# Nanobody edits against a Pedobacter DUF2141 protein

The target is a DUF2141 domain-containing protein from Pedobacter.

Target sequence: MKQIIKSIAIIIMVISLTNLKSFGQEALNIKVSNIKINSGKIIVEIYNAKNNWLKTPFRKVVLLTNQEVQTASFQVPYGNYAVTIYQDLNSNGETDMNFIGIPKEPVGFGNNYKPFGEPKYESCLIAFTATLKPQEIKLYKVF

The site spans strands and neighboring loops. The target's strands supply E45, Y86, D88, V107 and F109, while its loops supply I102 to E105, P115 to P119, V142 and F143.

Starting nanobody: QVQLVESGGGLVQPGRSLRLSCAASGYKVDSGPDAWYRQAPGKQRELVASINFLRKTKYADSVKGRFTISRDNGKNTVYLQMNSLKPEDTAVYYCNVGYKSYWGQGTQVTVSS

Folding the sequences together gives this model.
């Protein structure tokens, strides 16, 4: 009797801990606009640490290009996230041995920031809270 | 004026490594895209590797897994780490910045036993 009750209590505690992790996640939605239709994939990356900036994203979402507007959704805790977006025009698996003349791919950043040079982490940050306004990031071509 | 100085080429045996450097002045390499091209005798110049302002990279199939492009924005320098070199890697290697706008003079890489 007591051993069974202890085992059930341990199982309930483990289940409760795993459910607590699930309750810590909220939907961060980012509308991506000005997509080049039917051209490759949209890669939306978010970063939660400056040490990982432009190296290892915290989360990545891949969107289709069958519409000019798509929405990326991330299940993440509230917090600060730097957002980068690019349209990977070569995503169909083709390797271009000669990249001469390949146009620059469309990009977008949190806050619709347009960097001169490599983007700055702090300029791309969005404060994800319960009161965050709807986020839309409009793609543009870099020089 | 924009100047690109390549270095690190040379004669090496197959299977060895070289690291090419491209030090830029008058142009910031962090704007990308930055690239390494190569040209073997009698052949057209071909793209070897590129890195953009998001640090996303692309490689020619013949060098994937062996070569690594990188950039140090503080030194305004672009690198090409070349591992497991093969005789077919023999070429003059050129640094390119500003999307075809600026070219180095080239550095010779010769892989021969």
């Amino acid at each position: 009797m007591k051993q069974i009750i202890k085992s059930i209590a341990i199982i309930i505690m483990v289940i409760s801990l795993t459910n607590l992790k699930s309750f810590g996640q909220e939907a961060l939605n980012i509308k991506v606009s000005n997509i080049k239709i039917n051209s490759g994939k949209i890669i939306v990356e978010i970063y939660n640490a400056k040490n990982n900036w432009l190296k290892t994203p915290f989360r990545k979402v891949v969107l289709l290009t069958n519409q000019e507007v798509q929405t990326a959704s991330f299940q993440v805790p509230y917090g600060n996230y730097a957002v980068t977006i690019y349209q990977d025009l070569n995503s169909n698996g083709e390797t271009d041995m000669n990249f001469i003349g390949i146009p620059k791919e469309p990009v977008g950043f949190g806050n619709n920031y347009k960097p001169f040079g490599e983007p700055k982490y702090e300029s791309c940050l969005i404060a994800f809270t319960a009161t965050l306004k709807p986020q839309e990031i409009k793609l543009y071509k870099v020089f | 004026q924009v100047q690109l100085v390549e270095s690190g080429g040379g004669l090496v045996q197959p299977g060895r490594s070289l690291r090419l450097s491209c030090a830029a002045s008058g142009y910031k390499v962090d704007s990308g895209p930055d690239a390494w091209y190569r040209q073997a005798p009698g052949k057209q110049r071909e793209l070897v590797a590129s890195i953009n302002f998001l640090r996303k990279t692309k490689y020619a199939d013949s060098v994937k897994g062996r070569f690594t492009i990188s950039r140090d924005n503080g030194k305004n320098t672009v690198y090409l780490q070349m591992n497991s070199l093969k005789p077919e890697d023999t070429a003059v290697y050129y640094c390119n910045v500003g999307y075809k706008s600026y070219w180095g003079q080239g550095t010779q890489v010769t892989v021969s036993s």

Numbering is sequential along each chain and follows no antibody scheme. All structures and effects on binding here are computed, so they are plausible estimates rather than measurements. Each mutant is made from and compared with the working design, the best binder so far.

## 1. K56N

Binder K56, in CDR2, forms a salt bridge with target E45 and rests against target Y86. With asparagine here, the mutant ranks far worse and is dropped. It has no reliable pose, but a shorter, neutral side chain presumably gives up both the charge pairing and the reach to the ring.

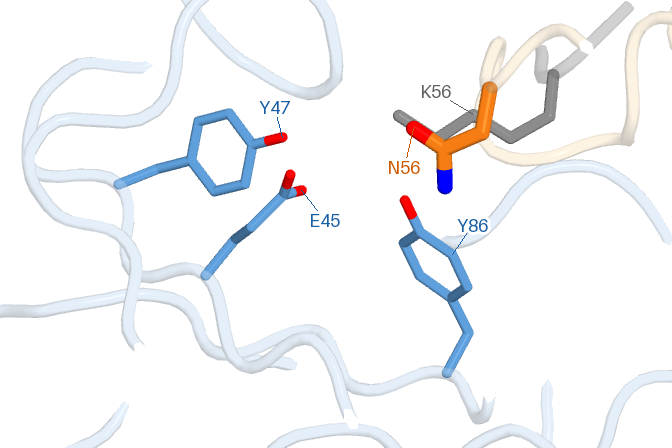
K56N near target E45, Y47 and Y86, with the old side chain gray, the new one orange and target residues blue. Throughout, dashed lines are the polar contacts of just the one model drawn; the text counts only contacts that most of the models share.

## 2. F53M

Binder F53, in CDR2, lies against target V107, F109, G117, E118, P119 and V142. Predicted affinity is higher with methionine, and F53M enters the working design. The pose shifts, M53 settles against target F109, P119 and V142, and binder K100 stops packing against target I100. A flexible nonpolar chain may fit this hydrophobic patch more easily than a rigid ring.

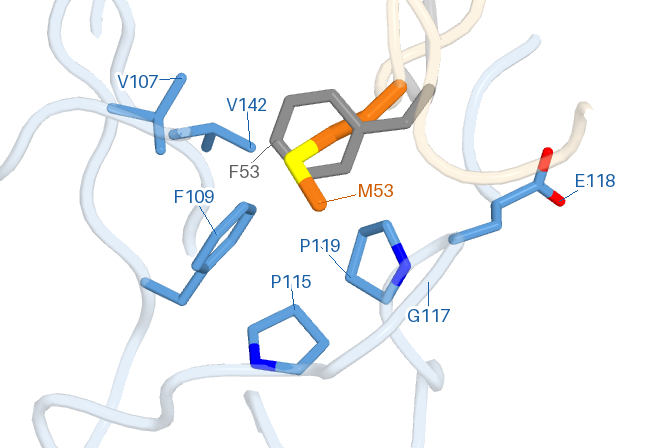
F53M among target V107, F109, P119 and V142.

## 3. K56Y+Y99Q

Binder K56 contacts target E45 and Y86. Binder Y99, in CDR3, lies along target I102, P103 and K104, hydrogen bonding to that loop's backbone. The pair of edits is computed to be strongly unfavorable and is discarded. No dependable pose emerges. Losing either the positive charge at 56 or the ring at 99 could be responsible.

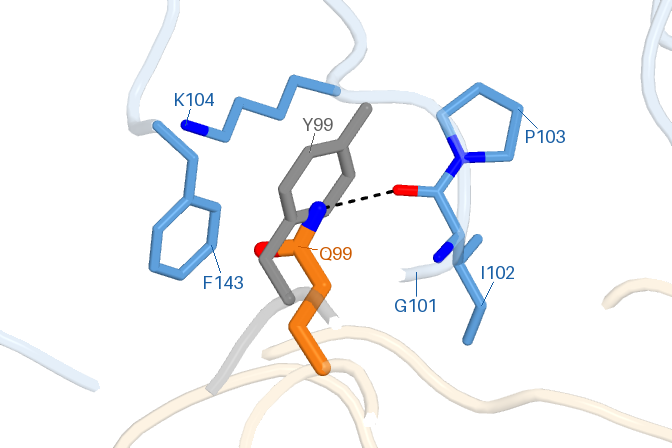
Y99Q beside target I102, P103, K104 and F143.

## 4. K100R

Binder K100, in CDR3, only grazes target I100, G101 and I102. The arginine mutant ranks about the same, so the working design keeps lysine. R100 hydrogen bonds to the backbone of target I100, and binder D30 gains a bond to the backbone of target E118. These bonds may do little more than replace bonds to water.

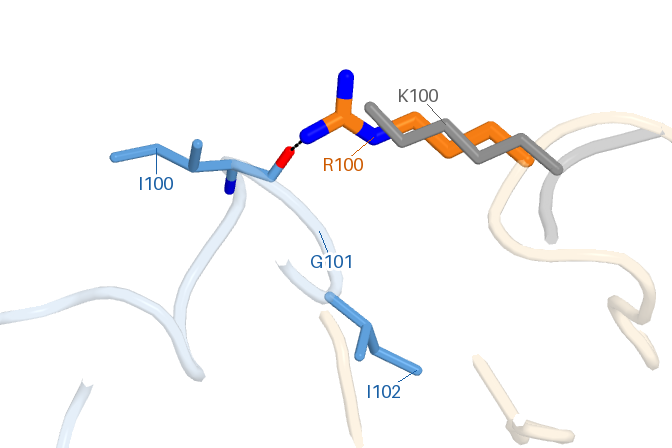
K100R next to target I100, G101 and I102.

## 5. L54E

Binder L54, in CDR2, nestles among target T84, Y86, F109 and P119. Predicted affinity is far lower with glutamate, and leucine stays. The mutant cannot be placed with confidence. The likely problem is the cost of burying a negative charge among largely nonpolar side chains.

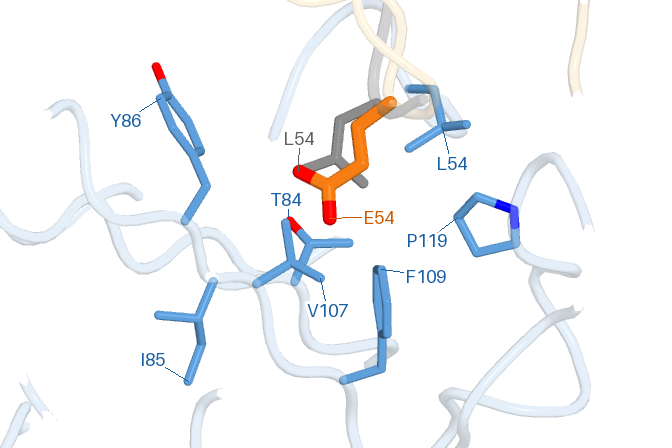
L54E, laid onto the earlier design's pose, with target T84, Y86, F109 and P119.

## 6. M53S

Binder M53 touches target F109, P119 and V142. Serine in its place ranks far worse and is not kept. S53 merely brushes target L54, G117, E118 and P119, although binder Y99 gains contact with target V142. A small polar side chain probably leaves the hydrophobic patch unfilled.

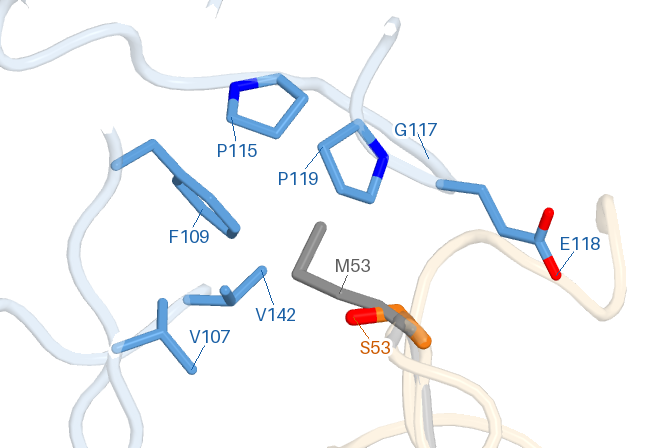
M53S with target F109, G117, E118, P119 and V142.

## 7. D30T+Y99F

Binder D30, in CDR1, shares a backbone-to-backbone hydrogen bond with target E118, while binder Y99 bonds to the backbone of target I102 and K104. This mutant ranks worse, and neither edit is retained. T30 preserves the backbone bond and leans on target E118. F99 touches target K104 and F143 but makes no hydrogen bonds to the loop. The missing hydroxyl is a plausible cause, though D30T may contribute.

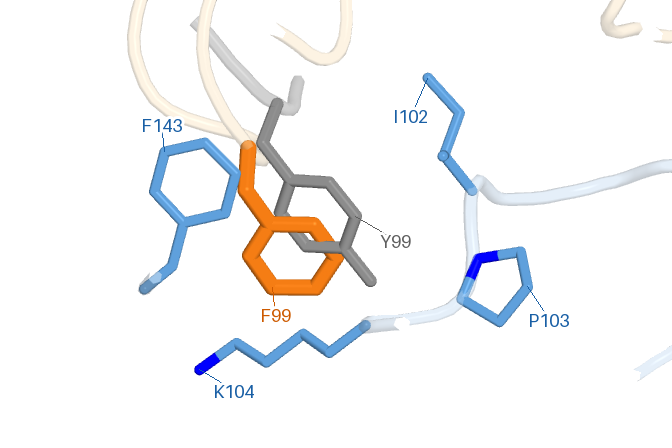
Y99F alongside target I102, P103, K104 and F143.

## 8. M53N

Asparagine replaces binder M53, which covers target F109, P119 and V142. The edit is computed to be strongly unfavorable, so methionine remains. N53 lies against target G117 and E118 and bonds to the G117 backbone, while binder D30 comes near the like charge of target E118. The new bond apparently cannot repay the lost hydrophobic packing.

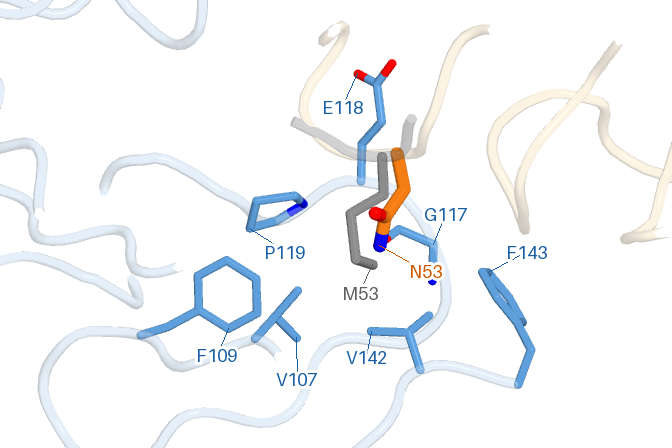
M53N near target F109, G117, E118 and V142.

## 9. M53I

This edit puts isoleucine where binder M53 meets target F109, P119 and V142. Predicted affinity is essentially unchanged, and the working design keeps methionine. I53 contacts target G117 and V142, while binder Y99 loses its packing against target I102. Given the serine and asparagine results, moderate nonpolar bulk seems to matter more here than the exact contacts.

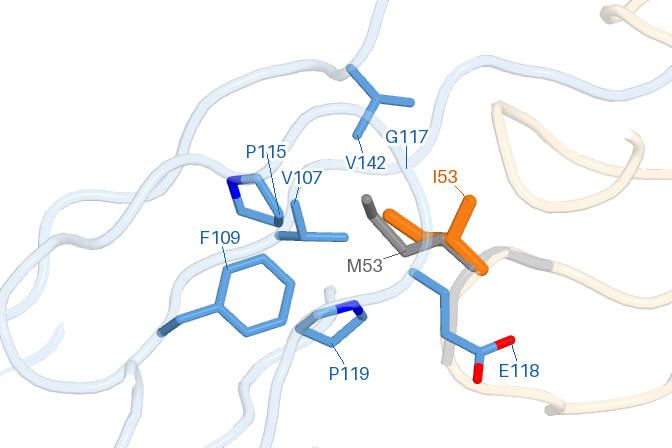
M53I amid target F109, G117, P119 and V142.

## 10. S31L+K100R

Binder S31, in CDR1, skims target F116, G117 and E118, and binder K100 scarcely reaches target I100 to I102. The mutant ranks better, and both edits join the working design. L31 packs against target G117 and F143. R100 rests on target I100 and G101 and bonds to the I100 backbone, while binder D30 adds a bond to the backbone of target E118. Since K100R alone is neutral, the gain probably comes from leucine's added nonpolar contact.

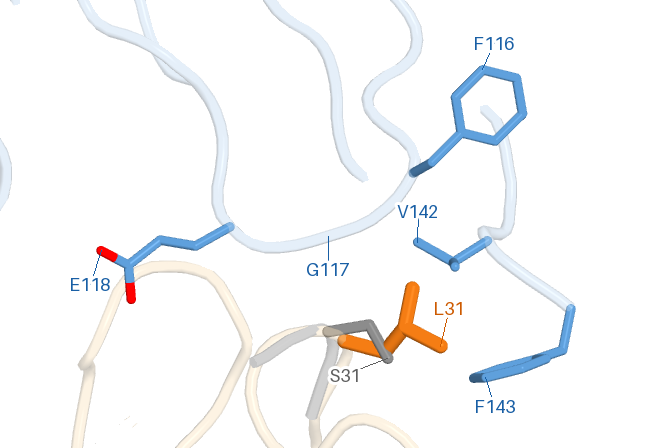
S31L with target F116, G117, V142 and F143.

## 11. R100S

Binder R100 lies on target I100 and G101, hydrogen bonding to the I100 backbone. Serine here is computed to be favorable and is carried forward. S100 has no lasting contact with the target. Elsewhere, binder P33 meets target F143, binder R55 meets target L54, and binder Y99 bonds to the backbone of target P103. Removing a long side chain may let the surrounding interface settle more closely.

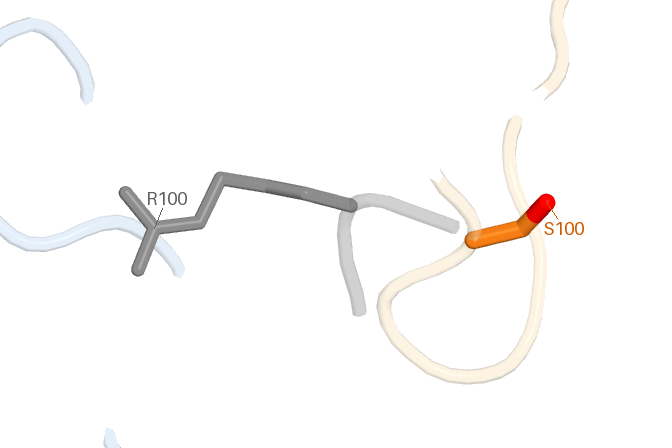
R100S, with the old binder laid onto the new pose and no target residue close enough to draw.

## 12. Y27F

Binder Y27, in CDR1, makes only glancing contact with target F143. Predicted affinity is lower without its hydroxyl, so tyrosine stays. F27 now packs against target F143, but binder L31 loses target G117 and V142, and binder P33 loses target F143. The new contact seems to come at the expense of more useful ones.

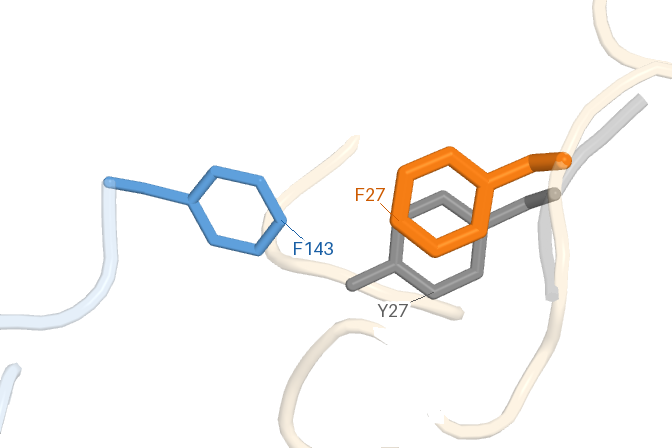
Y27F beside target F143.

## 13. Y99K

Binder Y99 bonds to the backbone of target I102 and P103 and packs against target I102, K104 and F143. The lysine mutant ranks far worse and is set aside. K99 finds no stable partner, and the pose shifts. Binder M53 gains target P115 and P119, but binder L31 and P33 lose their hold on the target's C-terminal end. Tyrosine probably anchors this side through both its ring and its hydroxyl.

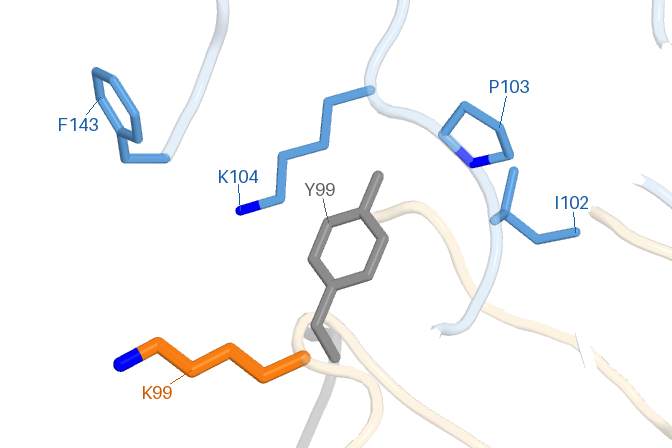
Y99K near target I102, P103, K104 and F143.

## 14. A35F

Binder A35, in CDR1, just reaches target I102. Phenylalanine is computed to be unfavorable, and alanine is retained. F35 packs against target I102, and binder L31 and M53 gain target F116 and P115, respectively. However, binder P33 loses target I102 and F143, and L31 loses target V142. The large ring may crowd out its neighbors.

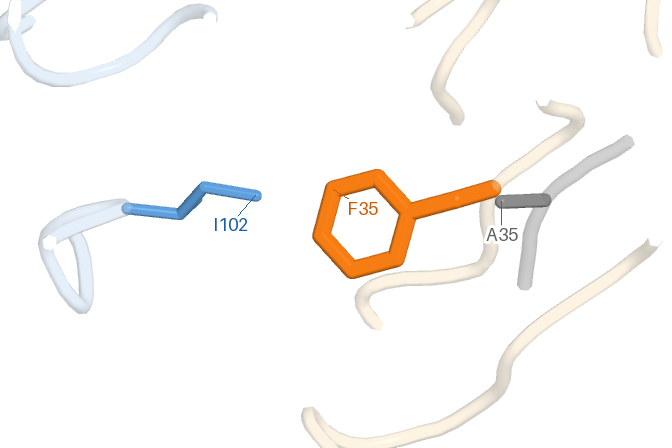
A35F next to target I102.

## 15. D30F+L54S

Binder D30 lies against target G117 and E118 and hydrogen bonds to the E118 backbone. Binder L54 sits among target T84, Y86, F109 and P119. Predicted affinity is far lower, and both edits are dropped. Without a trustworthy pose, contacts cannot explain the result. Lost leucine packing would be consistent with L54E, but removing the aspartate could also matter.

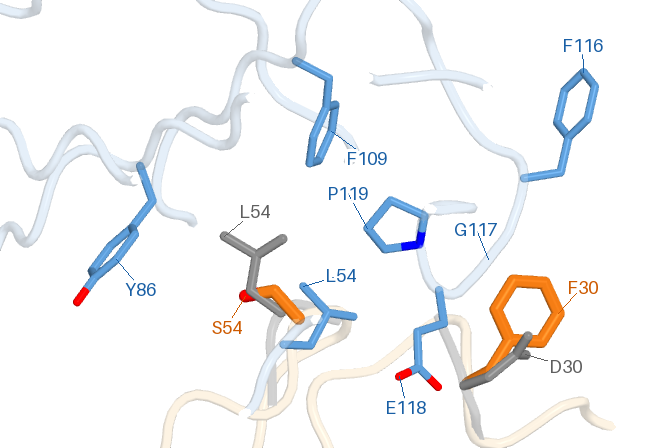
D30F+L54S, laid onto the earlier design's pose, with target Y86, F109, G117, E118 and P119.

## 16. L31W+P33R

In CDR1, binder L31 touches target G117, V142 and F143, and binder P33 touches target I102 and F143. The mutant ranks worse, leaving the working design as it is. In a shifted pose, W31 meets target F116, and R33 touches target I102 and forms a salt bridge with target E94. Binder Y99 gains target V142, but binder L47, L54 and R55 lose some packing. Either larger side chain might push the binder out of position.

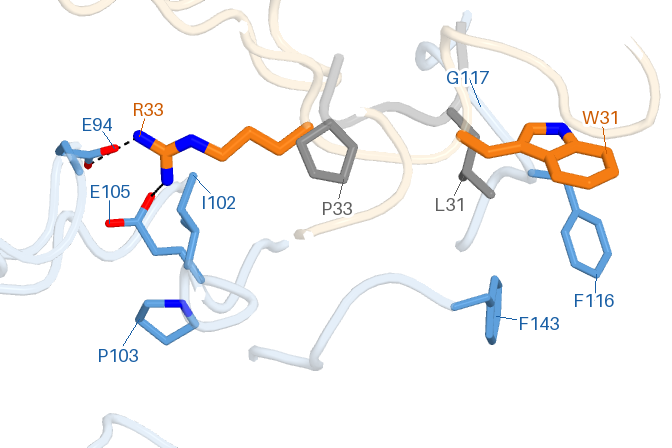
L31W+P33R with target E94, I102, F116 and F143.

## The final design and what the target wants

The best design is mutant 11, which carries S31L+F53M+K100S relative to the start. It ranks far better than the starting nanobody, and its interface is predicted with confidence.

Final sequence: QVQLVESGGGLVQPGRSLRLSCAASGYKVDLGPDAWYRQAPGKQRELVASINMLRKTKYADSVKGRFTISRDNGKNTVYLQMNSLKPEDTAVYYCNVGYSSYWGQGTQVTVSS

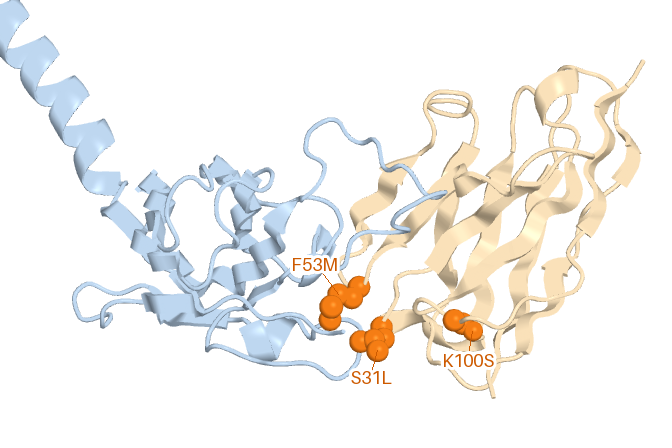
The final complex, with the target pale blue, the binder pale orange and the side chains that differ from the start as orange spheres.

The predictions favor a nonpolar center in the binder's CDR2: methionine or isoleucine at 53 near target V142, and leucine at 54 against target Y86, F109 and P119. Positive charges surround it, with binder K56 pairing with target E45. Binder K58 pairs with target D88 and E105, and binder R55 and R71 with target E118, though no mutant tests those positions.

In the binder's other loops, the predictions favor leucine at 31 against target V142 and F143, tyrosine at 99 bonding to the backbone of target I102 and P103, and serine over arginine at 100. Binder D30 holds the backbone of target E118, but is never edited alone.

They disfavor small polar residues at 53, a negative charge at 54, loss of the lysine at 56 and lysine at 99. Phenylalanine at 27 or 35 and the bulky L31W+P33R pair also rank worse, which suggests that a new contact is a poor trade when it displaces existing packing.